Side-chain swaps in a minibinder for a bacterial nucleic acid-binding protein

The surface this binder covers consists of an arginine-rich helix, the loop that follows it, and a neighbouring patch where another loop runs into a helix. It belongs to our target, a bacterial nucleic acid-binding protein. Nothing here is measured: structures and outcomes alike are computed.

Target sequence: MIIISDTSPLSSLALVGYLSILKDIYTNVIIPQAVANELANLTEEDIRIKATLSLEWIQVQQATNLELVACLRNEYNLDLGEAEAIALAWELKADELLIYERLGRREAVRLGLSITGILGVLLIAKNRGLVSKVKPIMESLISQANFRISHQLYEEVLQTANELD

Starting binder sequence: MKTIELTQRQAIILYLILAEVYDKYIEEDNDDDEIYIEVLENLMVALIQTFGLDKSEEELKEEARQ

The predicted pose of the binder on its target:
Amino acid sequence: MIIISDTSPLSSLALVGYLSILKDIYTNVIIPQAVANELANLTEEDIRIKATLSLEWIQVQQATNLELVACLRNEYNLDLGEAEAIALAWELKADELLIYERLGRREAVRLGLSITGILGVLLIAKNRGLVSKVKPIMESLISQANFRISHQLYEEVLQTANELD
Amino acid sequence: MKTIELTQRQAIILYLILAEVYDKYIEEDNDDDEIYIEVLENLMVALIQTFGLDKSEEELKEEARQ
């Protein structure tokens, strides 16, 4: 099972103290070098993100398809972390790409890559009994990780998790 | 869970329609549309993977004429 992650899924879960659910669901997560560099810069701003770089189950692997990386950056205006994550997912035939931002998701979808956002991860965790409730985690993401979610999506996630009261 | 069967031609046409709608949502960039965006992404990936649709729009249109 090959799982690639962009920066935001890791940093957001680290900020709210739920990073370990990724280990429980996926066992190992691979990040490209650009994502590792972005996380390193974020650790200077918030100590909770520092743990991501020390975890043995988060592995760094460099994307080798530099032509695809350049195309994603120059023609599709993606940042380097997103471009490397998509290119690495494509060359490794990843089972899932953890990616949050809409422009990156659009290009991953166009390449036929299976993508998962942070809310999907939370629903998987609830379904597997790794967390008891999704609602407080989403509220922490909103308040502590600058996570944006519409009211309608918030209610739909809670309904799917059977937490709508 | 329910299933639906599609021919290759039906899948191509459906994908092209979904891709056009998806692009409009991405361009509008409205947070309230996220539910529709995620559903479209899941459907489009499923169609691409099942029917081999990771081709240009022009190639897909040509294939659908057969």
């Amino acid at each position: 099972m090959i799982i690639i992650s962009d920066t935001s899924p890791l940093s957001s879960l680290a900020l709210v103290g739920y990073l370990s659910i990724l280990k429980d669901i996926y066992t190992n997560v691979i990040i490209p070098q650009a994502v590792a560099n972005e996380l390193a810069n974020l650790t200077e701003e918030d100590i909770r993100i520092k743990a991501t770089l020390s975890l043995e189950w988060i592995q760094v692997q460099q994307a080798t398809n530099l032509e695809l990386v350049a195309c994603l950056r120059n023609e599709y205006n993606l940042d380097l972390g997103e471009a490397e994550a998509i290119a690495l997912a494509w060359e490794l035939k990843a089972d899932e790409l953890l990616i949050y931002e809409r422009l990156g998701r659009r290009e991953a979808v166009r390449l036929g890559l299976s993508i998962t956002g942070i809310l999907g991860v939370l629903l998987i965790a609830k379904n597997r009994g790794l967390v008891s409730k999704v609602k407080p985690i989403m509220e922490s993401l909103i308040s502590q990780a600058n996570f944006r979610i519409s009211h309608q999506l918030y209610e739909e996630v809670l309904q799917t998790a059977n937490e709508l009261d | 869970m329910k299933t639906i069967e599609l021919t290759q031609r039906q899948a191509i046409i459906l994908y092209l329609i979904l891709a056009e709608v998806y692009d409009k949502y991405i361009e509008e960039d409205n947070d309230d549309d996220e539910i529709y965006i995620e559903v479209l992404e899941n459907l489009m990936v499923a169609l691409i993977q099942t029917f081999g649709l990771d081709k240009s729009e022009e190639e897909l249109k040509e294939e659908a004429r057969q």

The binder has 66 residues and meets the target mainly through its first two helices and the loop between them. Each step makes one or two swaps in the running best, initially the starting binder, and only an improvement is carried forward.

1. With I35G and Q49R, does the binder become less sticky toward the target? Prediction: Yes, less sticky. In the binder's second helix, Ile35 rests against target Gln152, Leu153 and Glu156, while Gln49 hydrogen-bonds to target Ser114 and the Gly112 backbone. Glycine may cost both packing and helix stability, but the variant cannot be placed reliably, so its contacts are unknown and neither swap can be singled out.

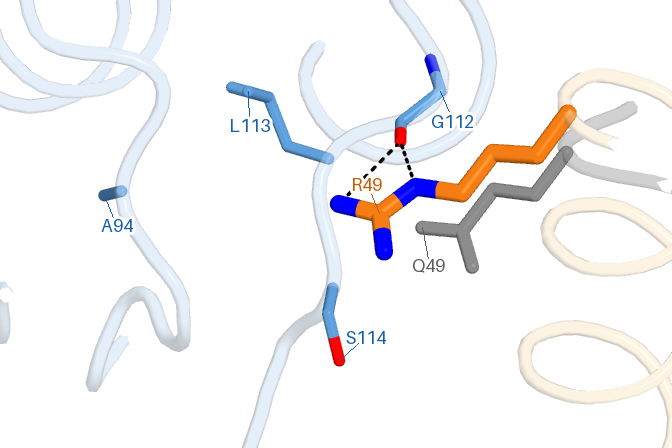
Q49R beside target Gly112, Leu113 and Ser114, with the old side chain gray, the new one orange and target residues blue. Dashes in these pictures mark polar contacts in a single prediction; the text goes by what most predictions agree on, which may be fewer bonds.

2. Does E34Y bring about stronger binding than that of the running best? Prediction: No, binding roughly matches it. Tyrosine gives up the second-helix glutamate's salt bridges to target Arg102 and Arg105 but still leans on Leu153. Nearby contacts rearrange, and a new hydrogen bond from binder Asp32 to target Ser150 may help offset the loss. The binder keeps Glu34.

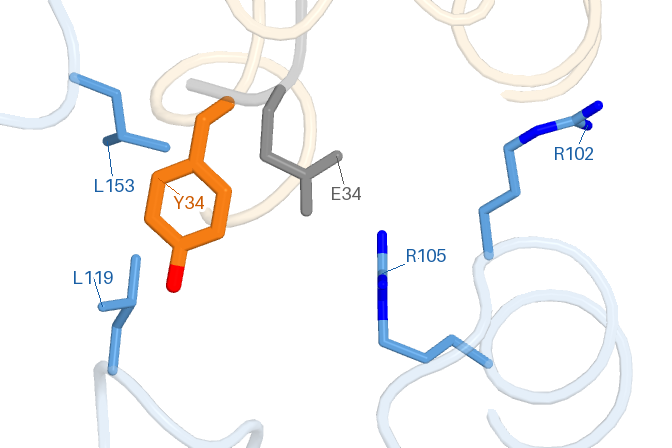
E34Y with target Arg102, Arg105 and Leu153.

3. Is the D54N variant a stronger binder? Prediction: Yes, stronger. Asp54, in the loop after the binder's second helix, only grazes target Arg110, and asparagine brushes Trp90, Arg110 and Leu111 just as lightly. The swap removes a negative charge with little change in size, but such faint contacts do not explain the gain. D54N is carried forward.

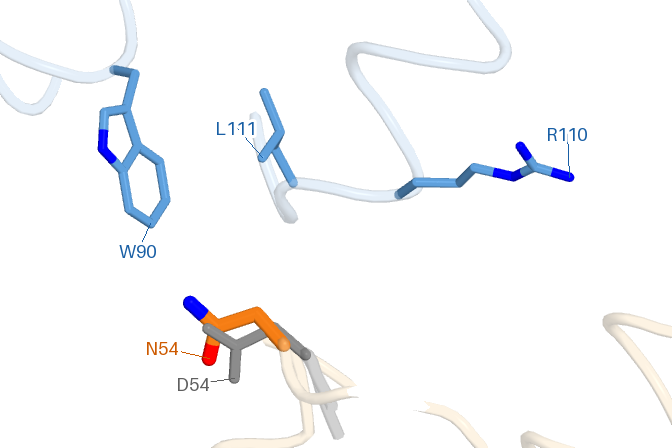
D54N with target Trp90, Arg110 and Leu111.

4. How does affinity change with N42Y and N54Y? Prediction: Affinity rises. Binder Tyr54 settles against target Trp90, which asparagine hardly reaches, and Glu57 in the binder's third helix gains a salt bridge to target Arg110. Binder position 42 makes no lasting contact before or after. Packing between aromatic rings is a plausible cause, though the swaps are not tested separately. Both join the running best.

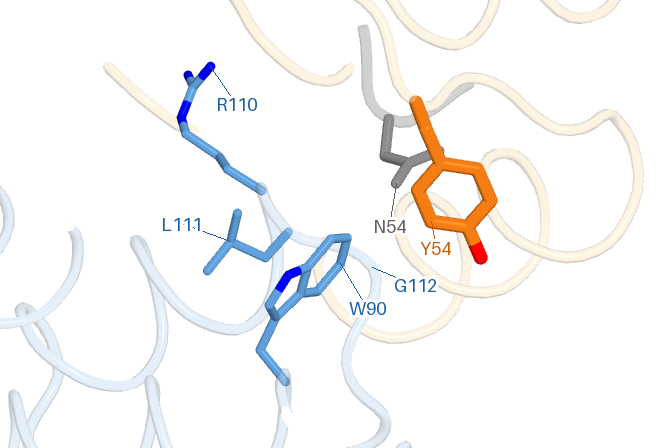
N54Y with target Trp90, Arg110 and Leu111.

5. Do N30E and E57W together raise, lower or preserve binding? Prediction: They lower it. Binder loop residue 30 still hydrogen-bonds to target Arg102 through its backbone. Tryptophan at 57 loses the salt bridge to target Arg110 and finds no stable replacement, and binder Glu34 loses its bridges to Arg102 and Arg105. Lost charge pairing probably matters, but either swap could contribute.

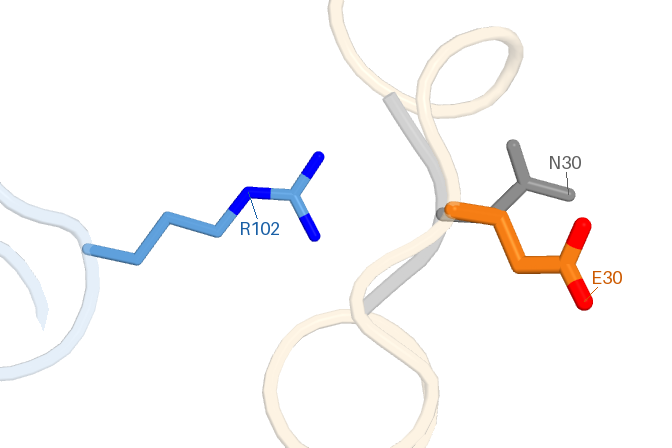
N30E beside target Arg102.

6. With E41S, does the binder become less sticky? Prediction: Yes, much less sticky. Glu41, midway along the binder's second helix, lies against target Arg105 and Val109 and forms a salt bridge with that arginine. Serine only skims Val109. It seems to lack both the reach and the charge for this site, and new packing of binder Tyr22 on Val109 does not compensate.

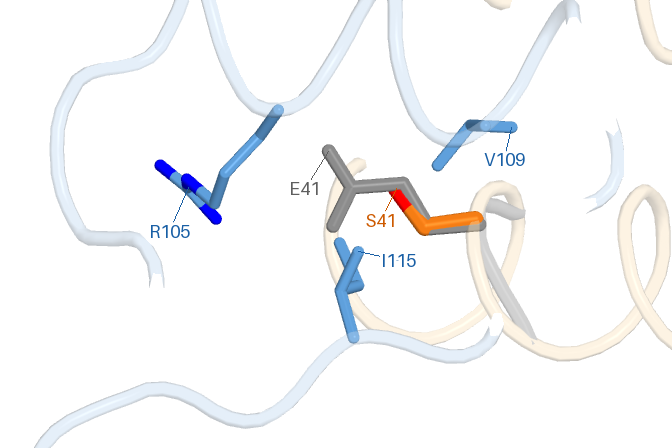
E41S with target Arg105, Val109 and Ile115.

7. Does I37Q bring about stronger binding than the running best achieves? Prediction: No, binding weakens sharply. Ile37 in the binder's second helix presses against target Arg102, whereas glutamine makes only glancing contact with Arg102 and Arg105. Salt bridges from binder Asp23 to target Arg110 and from binder Glu34 to target Arg105 also disappear. An arginine has a nonpolar stem, which isoleucine probably supports better than a polar side chain does.

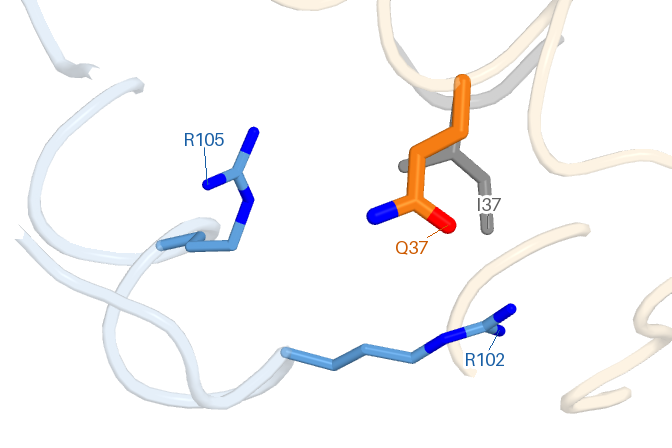
I37Q with target Arg102 and Arg105.

8. Is the E34Q variant a stronger binder? Prediction: No, it is far weaker. Salt bridges to target Arg102 and Arg105 and packing on Leu153 give way to a hydrogen bond with Arg102 and contact with Ser150. Binder Ile26 also leaves target Arg106. Charge alone is an unlikely explanation, since tyrosine is tolerated here in step 2, on the starting binder. The difference may be that tyrosine keeps hold of Leu153.

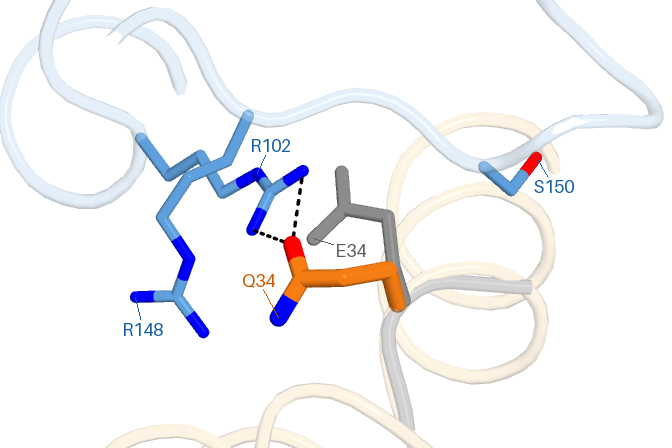
E34Q with target Arg102, Arg148 and Ser150, the old binder overlaid on the new pose.

9. What happens to affinity with Y22Q and I35S? Prediction: Affinity falls steeply. Tyr22, in the binder's first helix, lies along target Arg106 and hydrogen-bonds to its backbone. Glutamine offers that residue a hydrogen bond without the packing. Serine at 35 gives up isoleucine's contact with target Leu153 and Glu156, and the binder shifts, rearranging its salt bridges. Loss of nonpolar bulk is a likely cause, though each swap's share is unknown.

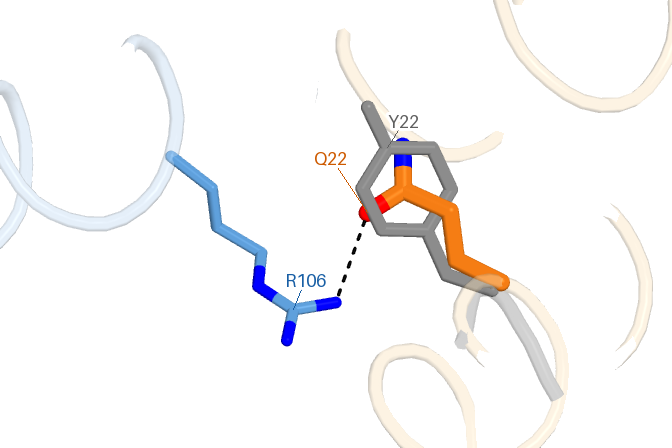
Y22Q beside target Arg106, the old binder overlaid on the new pose.

10. Does Y54W raise, lower or preserve binding? Prediction: It lowers it. Tryptophan in this binder loop rests on target Trp90 as tyrosine does, so the contacts leave the drop unexplained. The larger ring system may simply fit less comfortably.

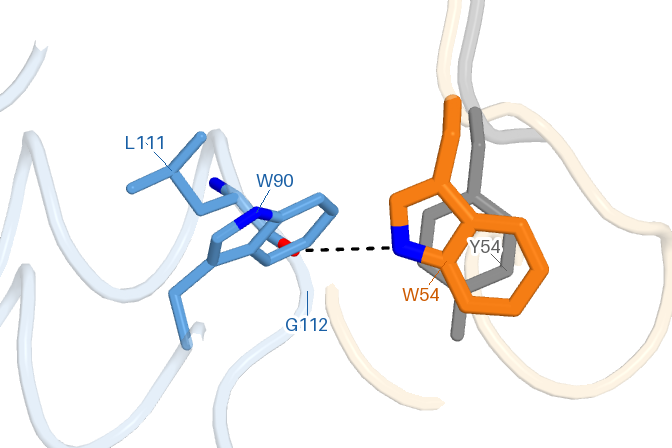
Y54W with target Trp90, Leu111 and Gly112.

11. With D31Q, does the binder become less sticky? Prediction: Yes, far less sticky. Asp31, at the start of the binder's second helix, forms a salt bridge with target Arg148, which neutral glutamine scarcely contacts. The binder moves, its Asp29 switches from target Arg102 to Arg148, and its Asp23 lets go of Arg110. This suggests that Asp31 helps hold the whole interface in register.

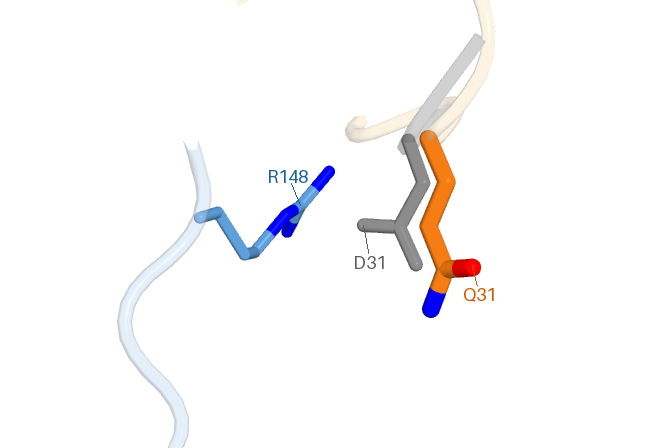
D31Q beside target Arg148, the old binder overlaid on the new pose.

12. Does E41Y bring about stronger binding than that of the running best? Prediction: No, binding weakens greatly. Tyrosine cannot reproduce the glutamate's salt bridge to target Arg105, and no trustworthy placement emerges to show what it does instead. With both a small and a large neutral residue faring badly, the site appears to favor glutamate's combination of charge and shape.

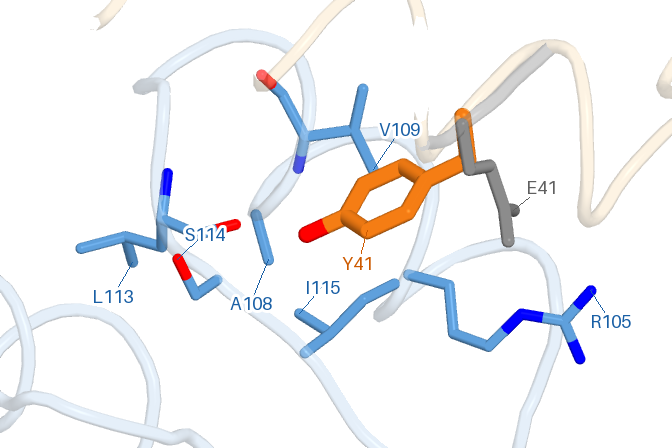
E41Y with target Arg105, Val109 and Ile115, the variant overlaid on the earlier design's pose.

13. Is the variant with D23E and D29Q a stronger binder? Prediction: No, it is weaker. In the binder's first helix, the longer Glu23 keeps the salt bridge to target Arg110 and adds one to Arg106. In the following loop, Gln29 loses the aspartate's bridge to target Arg102. That loss may outweigh the gain, although the pair cannot tell us what D23E does alone.

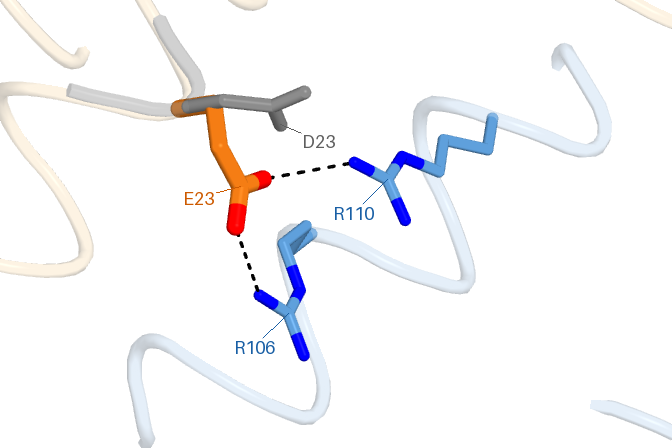
D23E with target Arg106 and Arg110.

14. How does affinity respond to N30D and Q49R? Prediction: Affinity falls. The backbone of binder residue 30 keeps its hydrogen bond to target Arg102. Arginine at 49 still bonds to the target's Gly112 backbone but loses glutamine's bond to Ser114, and it adds positive charge near a basic surface. Q49R also appears in step 1, which makes it a suspect, but it has a companion swap each time.

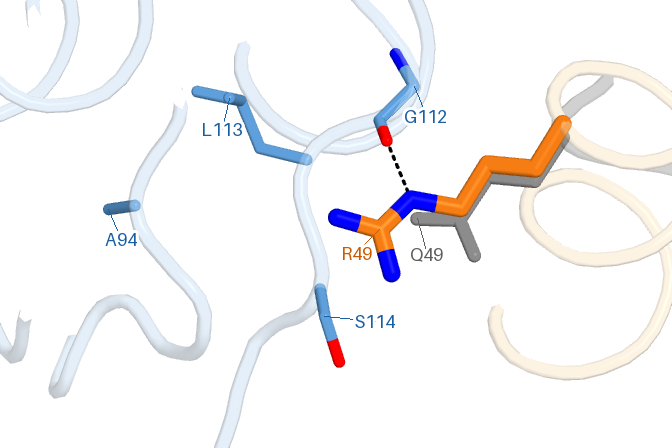
Q49R with target Ala94, Gly112, Leu113 and Ser114.

15. Does D31P raise, lower or preserve binding? Prediction: It lowers it by a wide margin. Proline has no charge to pair with target Arg148, and it restricts the binder's backbone. The modelled complex is too uncertain for its contacts to be read, but glutamine's similar result points to the missing carboxylate as a shared cause.

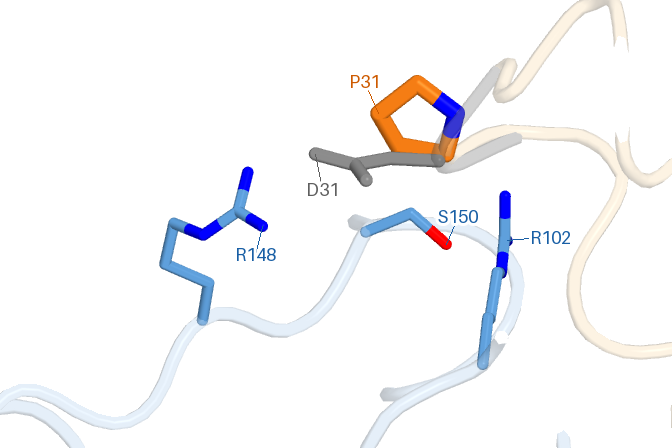
D31P with target Arg102, Arg148 and Ser150, the variant overlaid on the earlier design's pose.

16. With E57D, does the binder become less sticky? Prediction: Yes, much less sticky. Binder Glu57 pairs with target Arg110, and aspartate carries the same charge on a side chain one carbon shorter. It may fall short of the arginine or suit the third helix less well. These remain guesses, because the variant has no dependable position on the target.

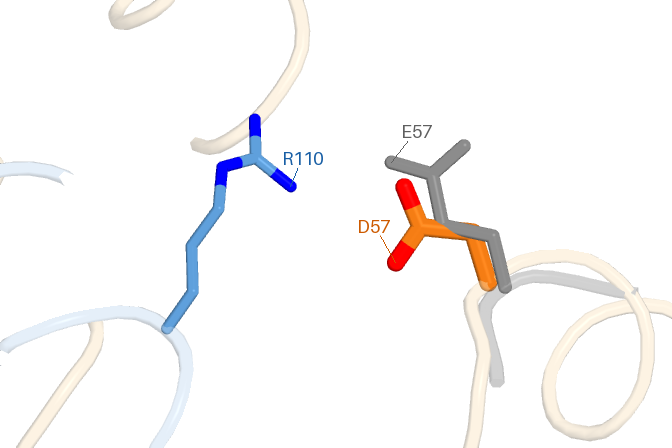
E57D beside target Arg110, the variant overlaid on the earlier design's pose.

17. Does E38Q bring about stronger binding than that of the running best? Prediction: Yes, stronger binding results. Glu38 in the binder's second helix has no salt bridge to the target and only brushes Leu153, while glutamine lightly touches Arg105 and Leu153. These contacts do not account for the gain, though removing the charge might ease repulsion from binder Glu34 and Glu41. E38Q is kept.

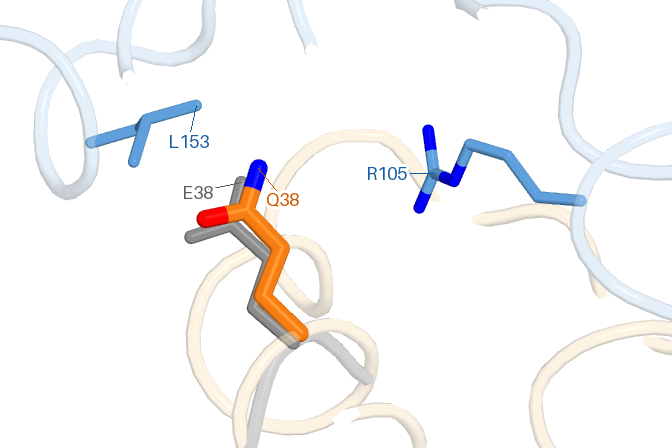
E38Q with target Arg105 and Leu153.

The best design overall comes from step 17. It differs from the start by E38Q, N42Y and D54Y, the last reached by way of asparagine. Its interface is modelled with confidence, and its predicted binding is far better than the starting binder's.

Final binder sequence: MKTIELTQRQAIILYLILAEVYDKYIEEDNDDDEIYIQVLEYLMVALIQTFGLYKSEEELKEEARQ

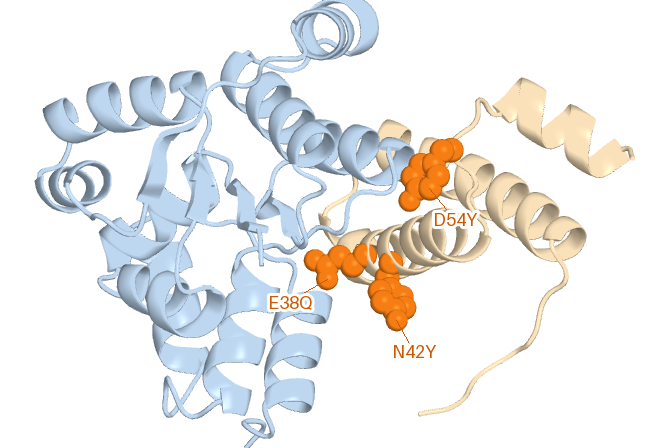
The whole final complex, with the target pale blue, the binder pale orange and the side chains changed by E38Q, N42Y and D54Y as orange spheres.

What, then, does this target want from a binder? The predictions favor acidic side chains placed to meet its arginines. The clearest cases are binder Asp31 at target Arg148, Glu41 at Arg105, and Glu57 at Arg110, where even aspartate is a poor substitute. Binder Asp29 at target Arg102 has support only from a paired swap. At binder position 34, glutamate serves well, tyrosine is tolerated in the starting binder and glutamine is costly, so contact with target Leu153 may count alongside charge.

The predictions also favor nonpolar packing among those charges: binder Ile37 on target Arg102 and, on the evidence of paired swaps, Tyr22 on Arg106 and Ile35 on Leu153. Tyrosine is preferred to tryptophan at binder position 54, against target Trp90, and binder Gln49 seems worth keeping for its hydrogen bonds to the target loop. The changes to avoid are those that shorten or neutralize the well-paired acids, or replace packing residues with small or polar ones. Yet an acid is not favored everywhere on this basic surface: at binder positions 38 and 54, where it has no salt bridge to the target, a neutral side chain is predicted to bind better.